Biochemist: Which surface does this minibinder cover? The target is a ribosomal-protein-serine acetyltransferase from Alicyclobacillaceae.

Target: MFKYQVDEHIYLAITEMRHAEALHSVIVENRDHIGQFLMFARTQTLEDTKSFVQASLSNFAAGTEIPTCIWYDNQLIGSIGLRISQANRSASIGYWISKEYEGKGVMTKCCKAMINYAFRELKLNRIEIRAIKENVRSRAIPERLGFKHEGTFRQDVKLNDELADSSVYGLLAEEWNSGS

Starting binder: QKWQFDLEELERLIKFLKKELKKQREKLKNSKGKDDLEKEAEIYEGIKRNLKYYQEKYKELKEQEKQ

Co-folded model of the target and the binder:
Amino acid sequence: MFKYQVDEHIYLAITEMRHAEALHSVIVENRDHIGQFLMFARTQTLEDTKSFVQASLSNFAAGTEIPTCIWYDNQLIGSIGLRISQANRSASIGYWISKEYEGKGVMTKCCKAMINYAFRELKLNRIEIRAIKENVRSRAIPERLGFKHEGTFRQDVKLNDELADSSVYGLLAEEWNSGS
Amino acid sequence: QKWQFDLEELERLIKFLKKELKKQREKLKNSKGKDDLEKEAEIYEGIKRNLKYYQEKYKELKEQEKQ
């Protein structure tokens, strides 16, 4: 549909059904890595991936989600998306990336692109990132980007046979625009 | 570092959104009860706003190409 060129190597593109098999292949190749904190990846089938893509596209049409794949040198390597509350002028960012592409600054750049889009094009007021407390890699992104650590939600999300705590990070439009 | 709009991509997107709007109109006709109707109407209005937004982007880009 359309894309955002992040830098020379990286672009974000709206997730489409024609990409479902490539997306699924990355999930399969990285099940243990992604599945450490995102349980869906552990058992997701191709048909589950297609259903996820279809649901994401329906939400995109309704204006409640911006679902994208991360492309590095024309290779699909991960996913980043906004889930939008129009009523609250807010969104949350969710993301994952293949193990091979960690530690290269890719996700930080992608999050910057999504934050810019959310504040400047969608005119939202607040962005939230929530991650399981032990997910240090995911938490490093909002910390690096200057989000405020707003708290810990106790027993917020299921992980394995337990309920895990989540760290919650928030960013306001006025904080981003003054700091850009 | 901007979202890039390509006329062909926008045409595909607009076609997709028109299809989704038509589907959602049918769901509204079949809605049962007040809560179901409110939920489906919000989705319908969301698709309408989104379609208008990308139609405006299409017109802007098409005028740039005439320059």

Structural biologist: It covers the target's N-terminal segment and the helices around Ala61 and Tyr117, using an N-terminal loop and two helices of its own. All the structures and outcomes here are computed, not measured. Each mutant is built on the running best and compared with it.

Biochemist: Take E9K+L10I+L17N. Binder Glu9 hydrogen-bonds to the target's Met1 backbone, Leu10 has no steady contact, and Leu17 rests on target Ala61. Is this bad news for binding?

Structural biologist: Yes, predicted binding suffers badly. No reliable pose emerges, so I can't separate the effects of reversing a charge and making a hydrophobic contact polar.

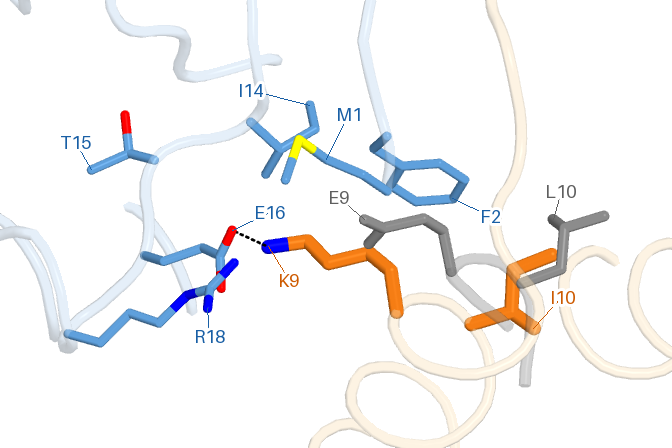
E9K and L10I near target Met1, Phe2 and Glu16, with old side chains gray, new ones orange and target residues blue. Throughout, dashed lines are the polar contacts of just the one model drawn; the text counts only contacts that most of the models share.

Biochemist: E9I+R12Q+I43W changes Glu9 again. Binder Arg12 forms a salt bridge with target Glu16, and Ile43 grazes target Ala62. Which direction does affinity move?

Structural biologist: Downward, in the model. Trp43 lies against target Asn59 and Ala62, but Gln12 loses the bridge, and Ile9 touches Met1 without hydrogen-bonding. The added packing may not repay those polar losses.

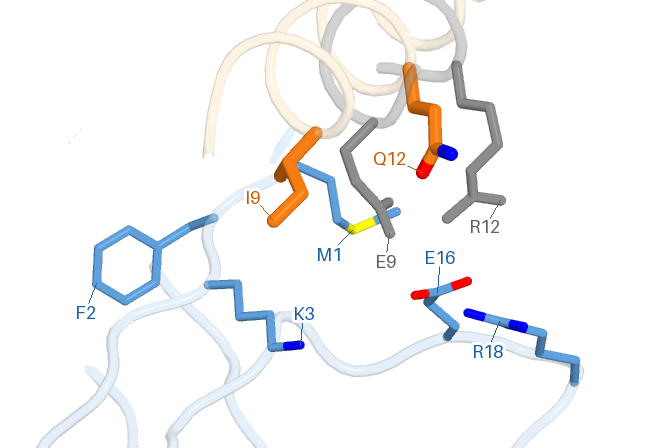
E9I and R12Q near target Met1, Glu16 and Arg18.

Biochemist: Binder Trp3 sits against target Phe2, Lys3, Tyr4 and Tyr117, and Ile47 against Ala61 and Ala62. Claim: W3Y+I47L binds about as well as the running best. True?

Structural biologist: False; it's predicted to bind worse. Leu47 keeps both alanines. Tyr3 hydrogen-bonds to the target's Tyr117 backbone and leaves Phe2 and Lys3, while several binder contacts with Met1 vanish. Perhaps the hydroxyl draws the loop aside.

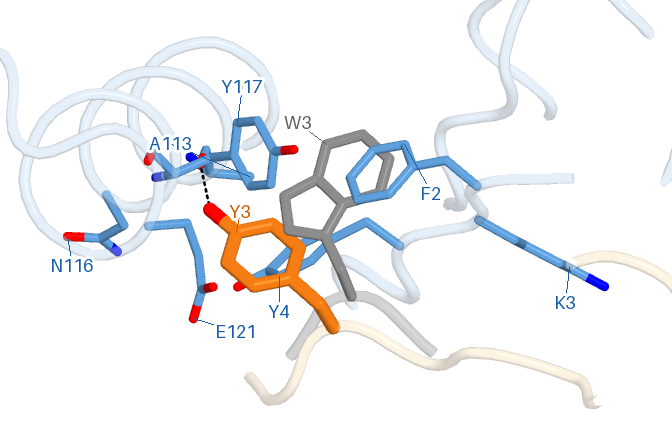
W3Y near target Tyr4, Tyr117 and Glu121.

Biochemist: Does Q1M+W3I hurt? Besides Trp3, it replaces binder Gln1, whose backbone hydrogen-bonds to target Tyr4.

Structural biologist: No, predicted binding is about the same. The backbone bond survives, and Ile3 still touches target Phe2, Tyr4 and Tyr117, suggesting that a nonaromatic hydrophobe can serve here.

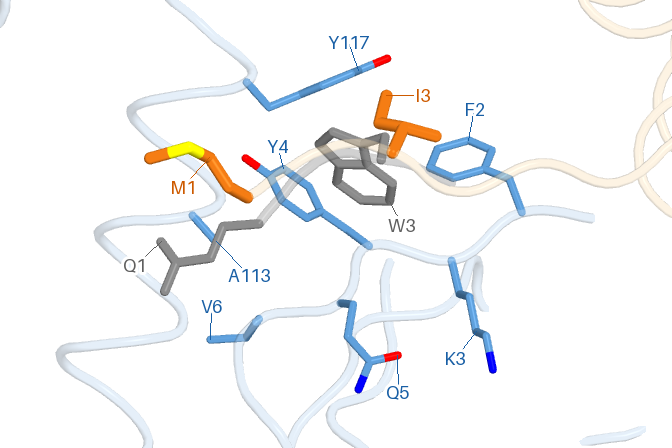
W3I and Q1M near target Phe2, Tyr4 and Tyr117.

Biochemist: With E9P+E20I+K57R, we replace Glu9, Glu20 on target Ala61, and Lys57, which pairs with target Glu121. Where does affinity go?

Structural biologist: Sharply down in the prediction, with no dependable pose. Proline could disturb the binder's first helix and lacks Glu9's carboxylate, but the other mutations may contribute.

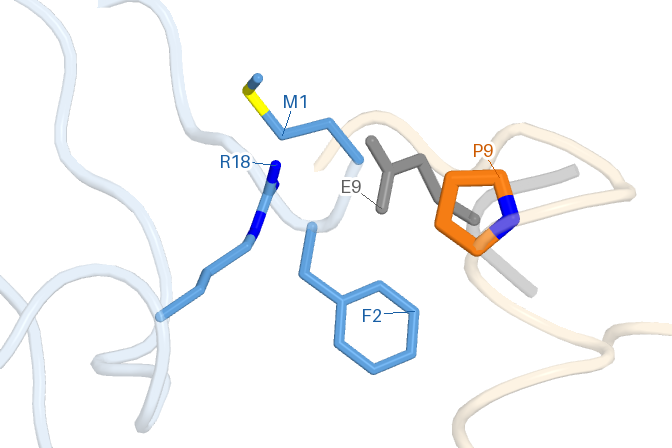
E9P near target Met1, Phe2 and Arg18.

Biochemist: K2G+W3F changes Trp3 and binder Lys2, which only brushes target Tyr4. It roughly matches the running best: true or false?

Structural biologist: False; predicted binding improves, making this the running best. Phe3 keeps tryptophan's partners and also reaches target Leu12, Ile14, Ile66 and Thr68, although binder Tyr54 loses its hydrogen bond to target Tyr117. The smaller ring probably settles deeper into this hydrophobic pocket, perhaps helped by glycine's flexibility.

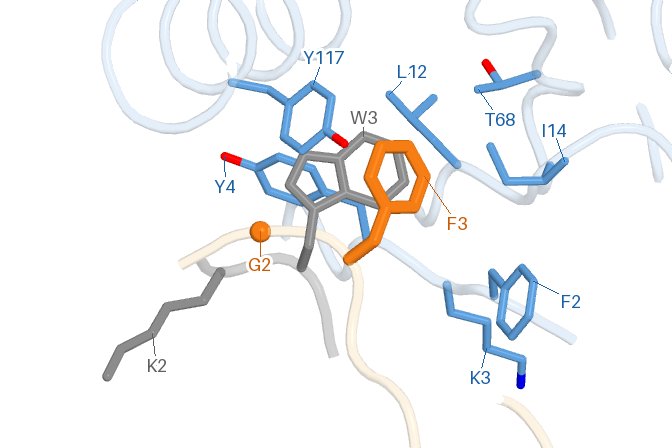
W3F and K2G near target Tyr4, Leu12, Ile14 and Thr68.

Biochemist: Binder Gln1 now skims target Tyr4, Gln4 pairs its backbone with target Lys3, and Leu13 touches target Phe2 and Phe60. Is Q1S+Q4T+L13V bad news?

Structural biologist: Yes, modelled binding suffers. Ser1 has no steady partner, Thr4 loses the backbone pairing, and Val13 adds target Met1. Binder Phe3 leaves target Ile14, Ile66 and Thr68, so a shallower fit may explain it.

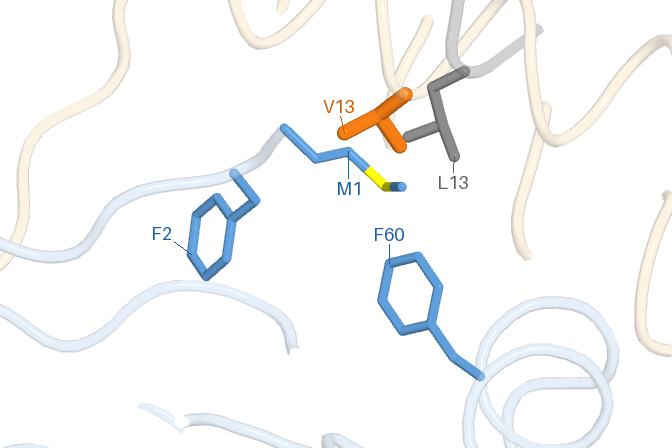
L13V near target Met1, Phe2 and Phe60.

Biochemist: Which way does L17I+G46D move affinity? Binder Leu17 touches target Ala61, and Gly46 barely meets Ala61 and Ala62.

Structural biologist: Downward, as computed. Ile17 keeps Ala61, Asp46 presses on Ala62, and binder Asn50 gains packing. The contacts don't explain the drop, though a carboxylate against alanine could be costly.

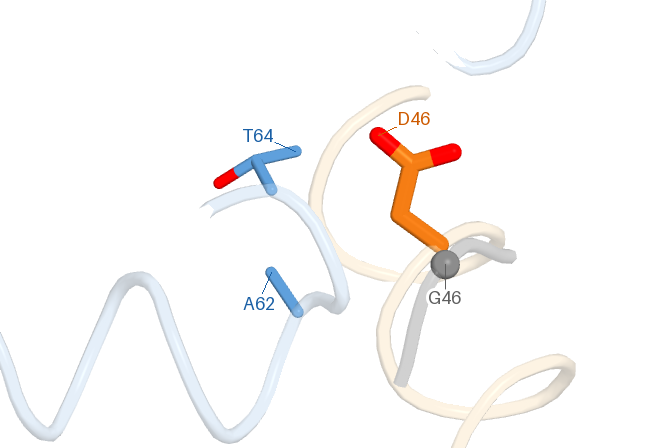
G46D near target Ala62 and Thr64.

Biochemist: Binder Phe5 leans on target Phe2, while Tyr54 grazes target Phe60 and Tyr117. Would you call F5H+Y54V equal to the running best?

Structural biologist: No, it's predicted to be far worse. His5 still touches Phe2, Val54 has no steady contact, and binder Phe3 loses target Ile14 and Ile66. Those larger rings may help support the loop.

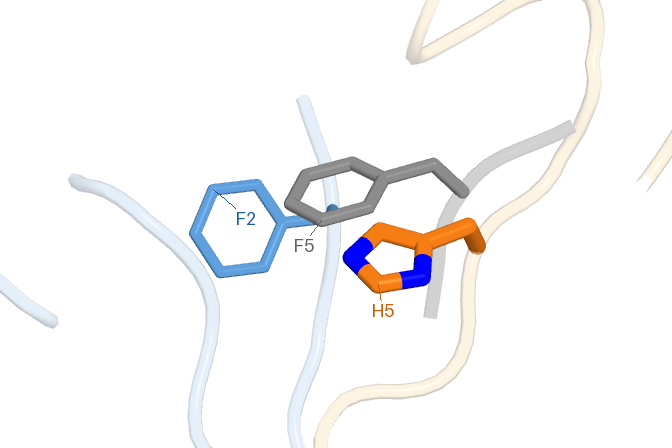
F5H beside target Phe2.

Biochemist: F3D+E9F replaces the binder's pocket ring and its hydrogen bond to target Met1. Does binding suffer?

Structural biologist: Yes, heavily, in the model. Asp3 retains only target Tyr4, and Phe9 touches target Phe2 and Lys3 without that bond. A charge probably can't substitute for a ring in such a hydrophobic pocket.

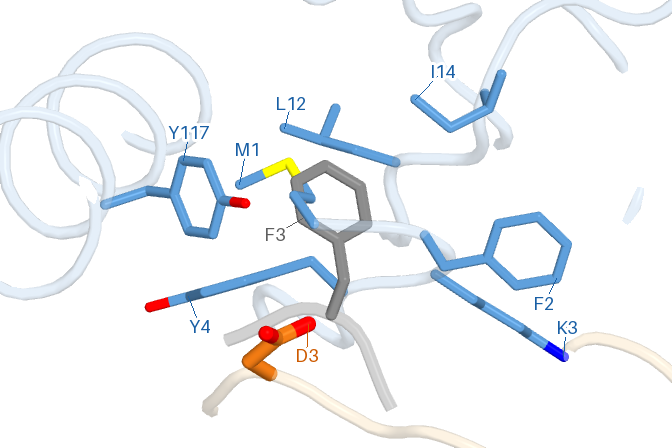
F3D near target Tyr4, Leu12, Ile14 and Tyr117.

Biochemist: Q4T+F5Y+E9D alters the binder residues holding target Lys3, Phe2 and Met1, respectively. Which direction this time?

Structural biologist: Predicted affinity moves upward, and this becomes the running best. Thr4 keeps the backbone pairing and adds a hydrogen bond to Lys3's backbone. Tyr5 stays on Phe2, which binder Tyr54 now joins, and Asp9 keeps the Met1 bond. Together they may secure the target's N-terminus, though Q4T also appears in a weaker mutant.

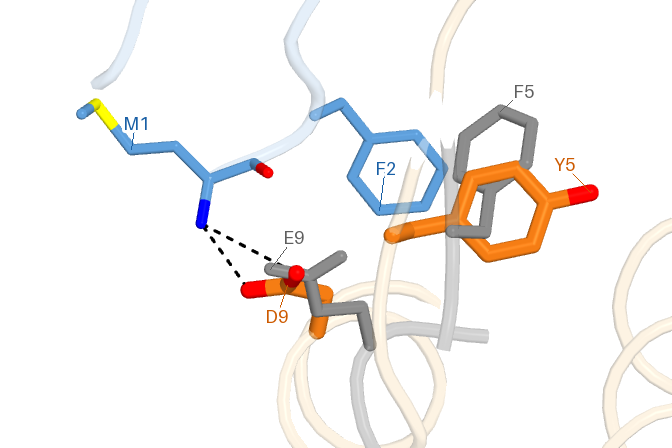
E9D and F5Y near target Met1 and Phe2.

Biochemist: Binder Leu10 now touches target Phe2, and Glu20 remains on Ala61. I claim L10G+E20I changes little. True?

Structural biologist: False; computed binding is far worse. Ile20 keeps Ala61, but Gly10 hardly reaches Phe2. The pose shifts, and binder Phe3 loses target Phe2, Lys3 and Ile14. Leucine's bulk may help hold the arrangement together.

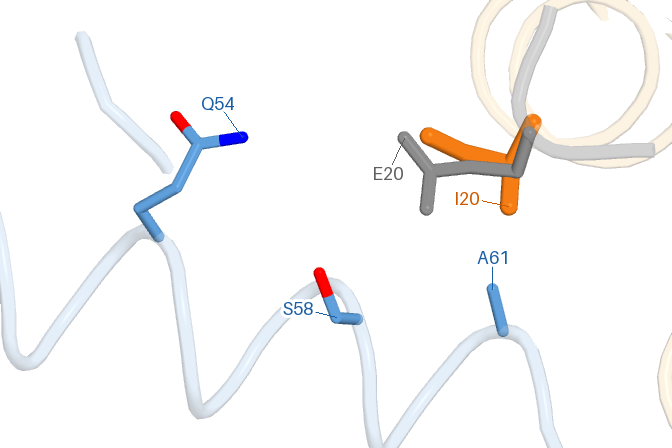
E20I near target Gln54, Ser58 and Ala61.

Biochemist: Is E20N+Y54F harmful? Binder Glu20 contacts target Ala61, and Tyr54 contacts target Phe2.

Structural biologist: Yes, predicted binding falls. Both replacements keep those partners, so the contacts leave the cause unclear.

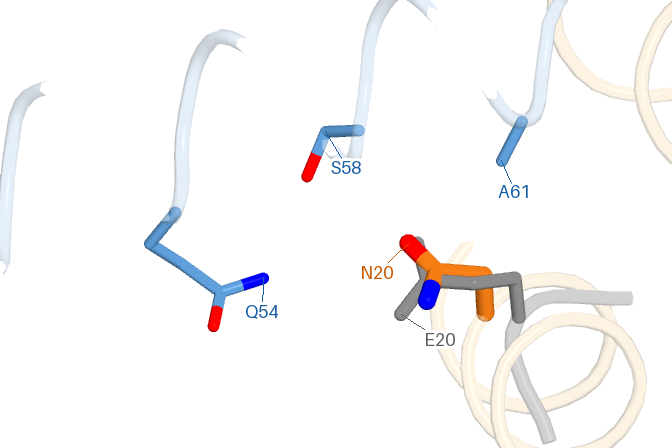
E20N near target Gln54, Ser58 and Ala61.

Biochemist: F3Q+D9R+L17V changes the pocket ring, the bond to target Met1 and a contact with target Ala61. Up or down?

Structural biologist: Far down, by prediction. Gln3 and Val17 barely touch the target. Arg9 trades the Met1 bond for a salt bridge with target Glu16, but lies near target Lys3 and Arg18. Lost packing and charge repulsion could both matter.

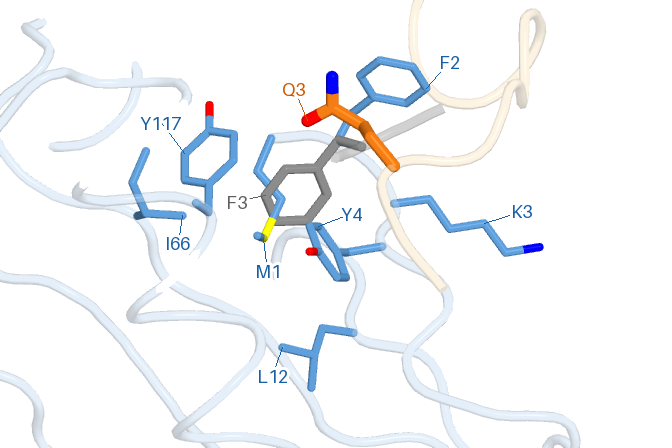
F3Q near target Tyr4, Leu12, Ile66 and Tyr117.

Biochemist: Binder Tyr5 and Leu13 touch target Phe2; Arg12 pairs with target Glu16, close to Arg18. True or false: Y5R+R12E+L13F binds about equally?

Structural biologist: False; it's expected to bind worse. Arg5 gains bonds to target Tyr117 and Glu121, and Phe13 adds target Met1 and Phe60. But Glu12 has no steady partner, and binder Asp9 loses its Met1 hydrogen bond, which may outweigh those gains.

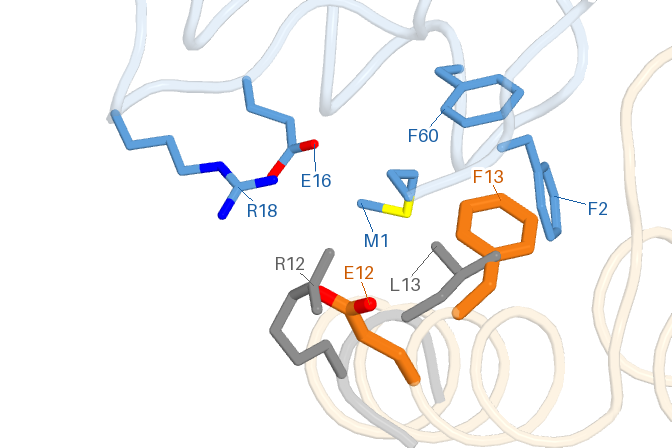
L13F and R12E near target Met1, Phe2, Glu16 and Phe60.

Biochemist: R12E+N50Y replaces Arg12 along with binder Asn50, which hydrogen-bonds to the backbone of target Phe60 and Ala61. Bad news?

Structural biologist: Yes, modelled binding drops steeply. Tyr50 touches target Gly63 without those bonds, binder Ile47 loses target Ala62, and Glu12 sits near the like-charged target Glu16. Asparagine's compact amide probably suits this helix end better than a bulky ring.

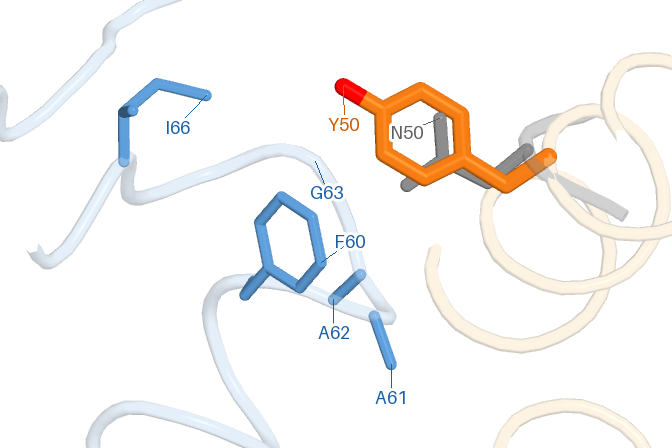
N50Y near target Phe60, Ala61, Ala62 and Gly63.

Biochemist: And the direction for L10A+G46K? Binder Leu10 rests on target Phe2, and Gly46 skims target Ala61 and Ala62.

Structural biologist: Downward, in the prediction. Ala10 still touches Phe2 and Lys46 meets Ala62, but the pose shifts and binder Phe3 loses contacts, as with L10G+E20I. Shrinking Leu10 is the common thread, though crowding at position 46 is possible too.

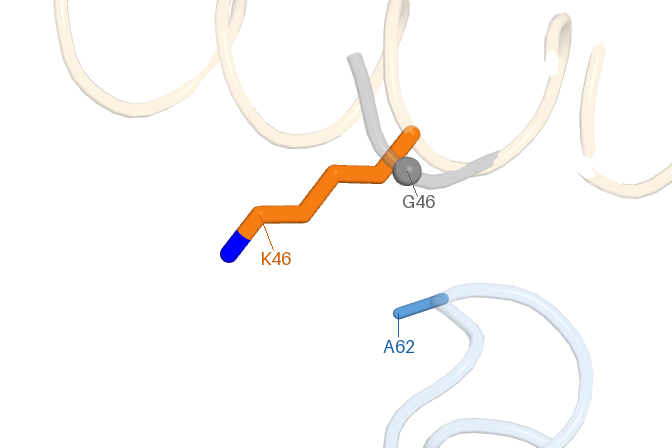
G46K beside target Ala62.

Biochemist: R12D+Q24A+Y53K replaces Arg12, still near target Glu16 and Arg18, plus binder Gln24 and Tyr53, which currently have no steady partners. Claim: it ties with the running best.

Structural biologist: False; predicted binding is better, so it becomes the running best. None of the new residues makes a steady contact, leaving the gain unexplained. Removing repulsion from target Arg18 can't be the whole story, since mutants with Gln12 or Glu12 fare worse. The Glu16 salt bridge does appear dispensable.

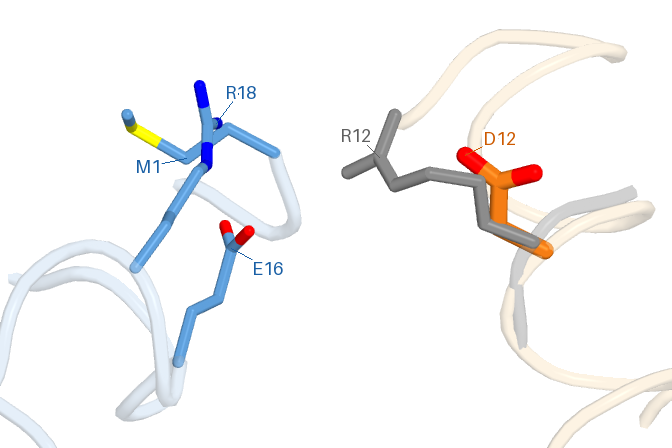
R12D near target Met1, Glu16 and Arg18.

Biochemist: Which design is best overall?

Structural biologist: That one, carrying K2G+W3F, Q4T+F5Y+E9D and R12D+Q24A+Y53K. It's predicted to bind far better than the start, with a confidently modelled interface.

Final binder: QGFTYDLEDLEDLIKFLKKELKKAREKLKNSKGKDDLEKEAEIYEGIKRNLKKYQEKYKELKEQEKQ

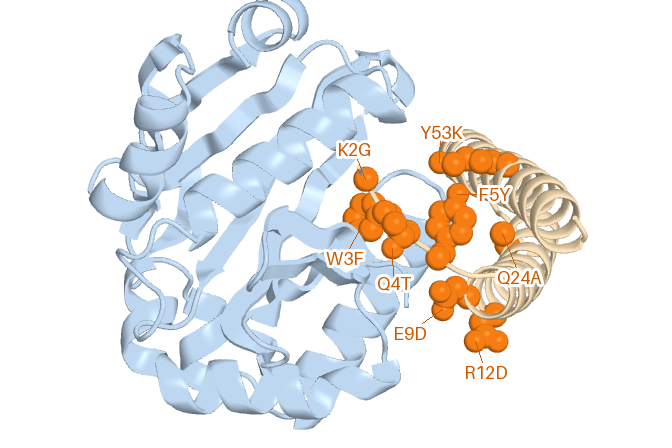
The final complex, with the target pale blue, the binder pale orange and side chains that differ from the start as orange spheres.

Biochemist: So what does this target want from a binder?

Structural biologist: The predictions favor a compact hydrophobic ring at binder position 3, reaching target Ile14, Ile66 and Thr68. They favor Thr4 bonding to the target's Lys3 backbone, a carboxylate at 9 for the Met1 backbone, and aromatic Tyr5 and Tyr54 with Leu10 and Leu13 around target Phe2.

Further along, they favor hydrophobic Phe16, Leu17 and Ile47 around target Ala61, and Asn50's amide for the backbone there. Binder Glu20 hydrogen-bonds to target Ser58 in the final model, and Lys57 pairs with target Glu121.

They disfavor polar residues at binder position 3, losing the acid at 9, shrinking 10, and putting charges at 46 or bulk at 50. Because the mutations come in groups, each of these preferences remains an inference.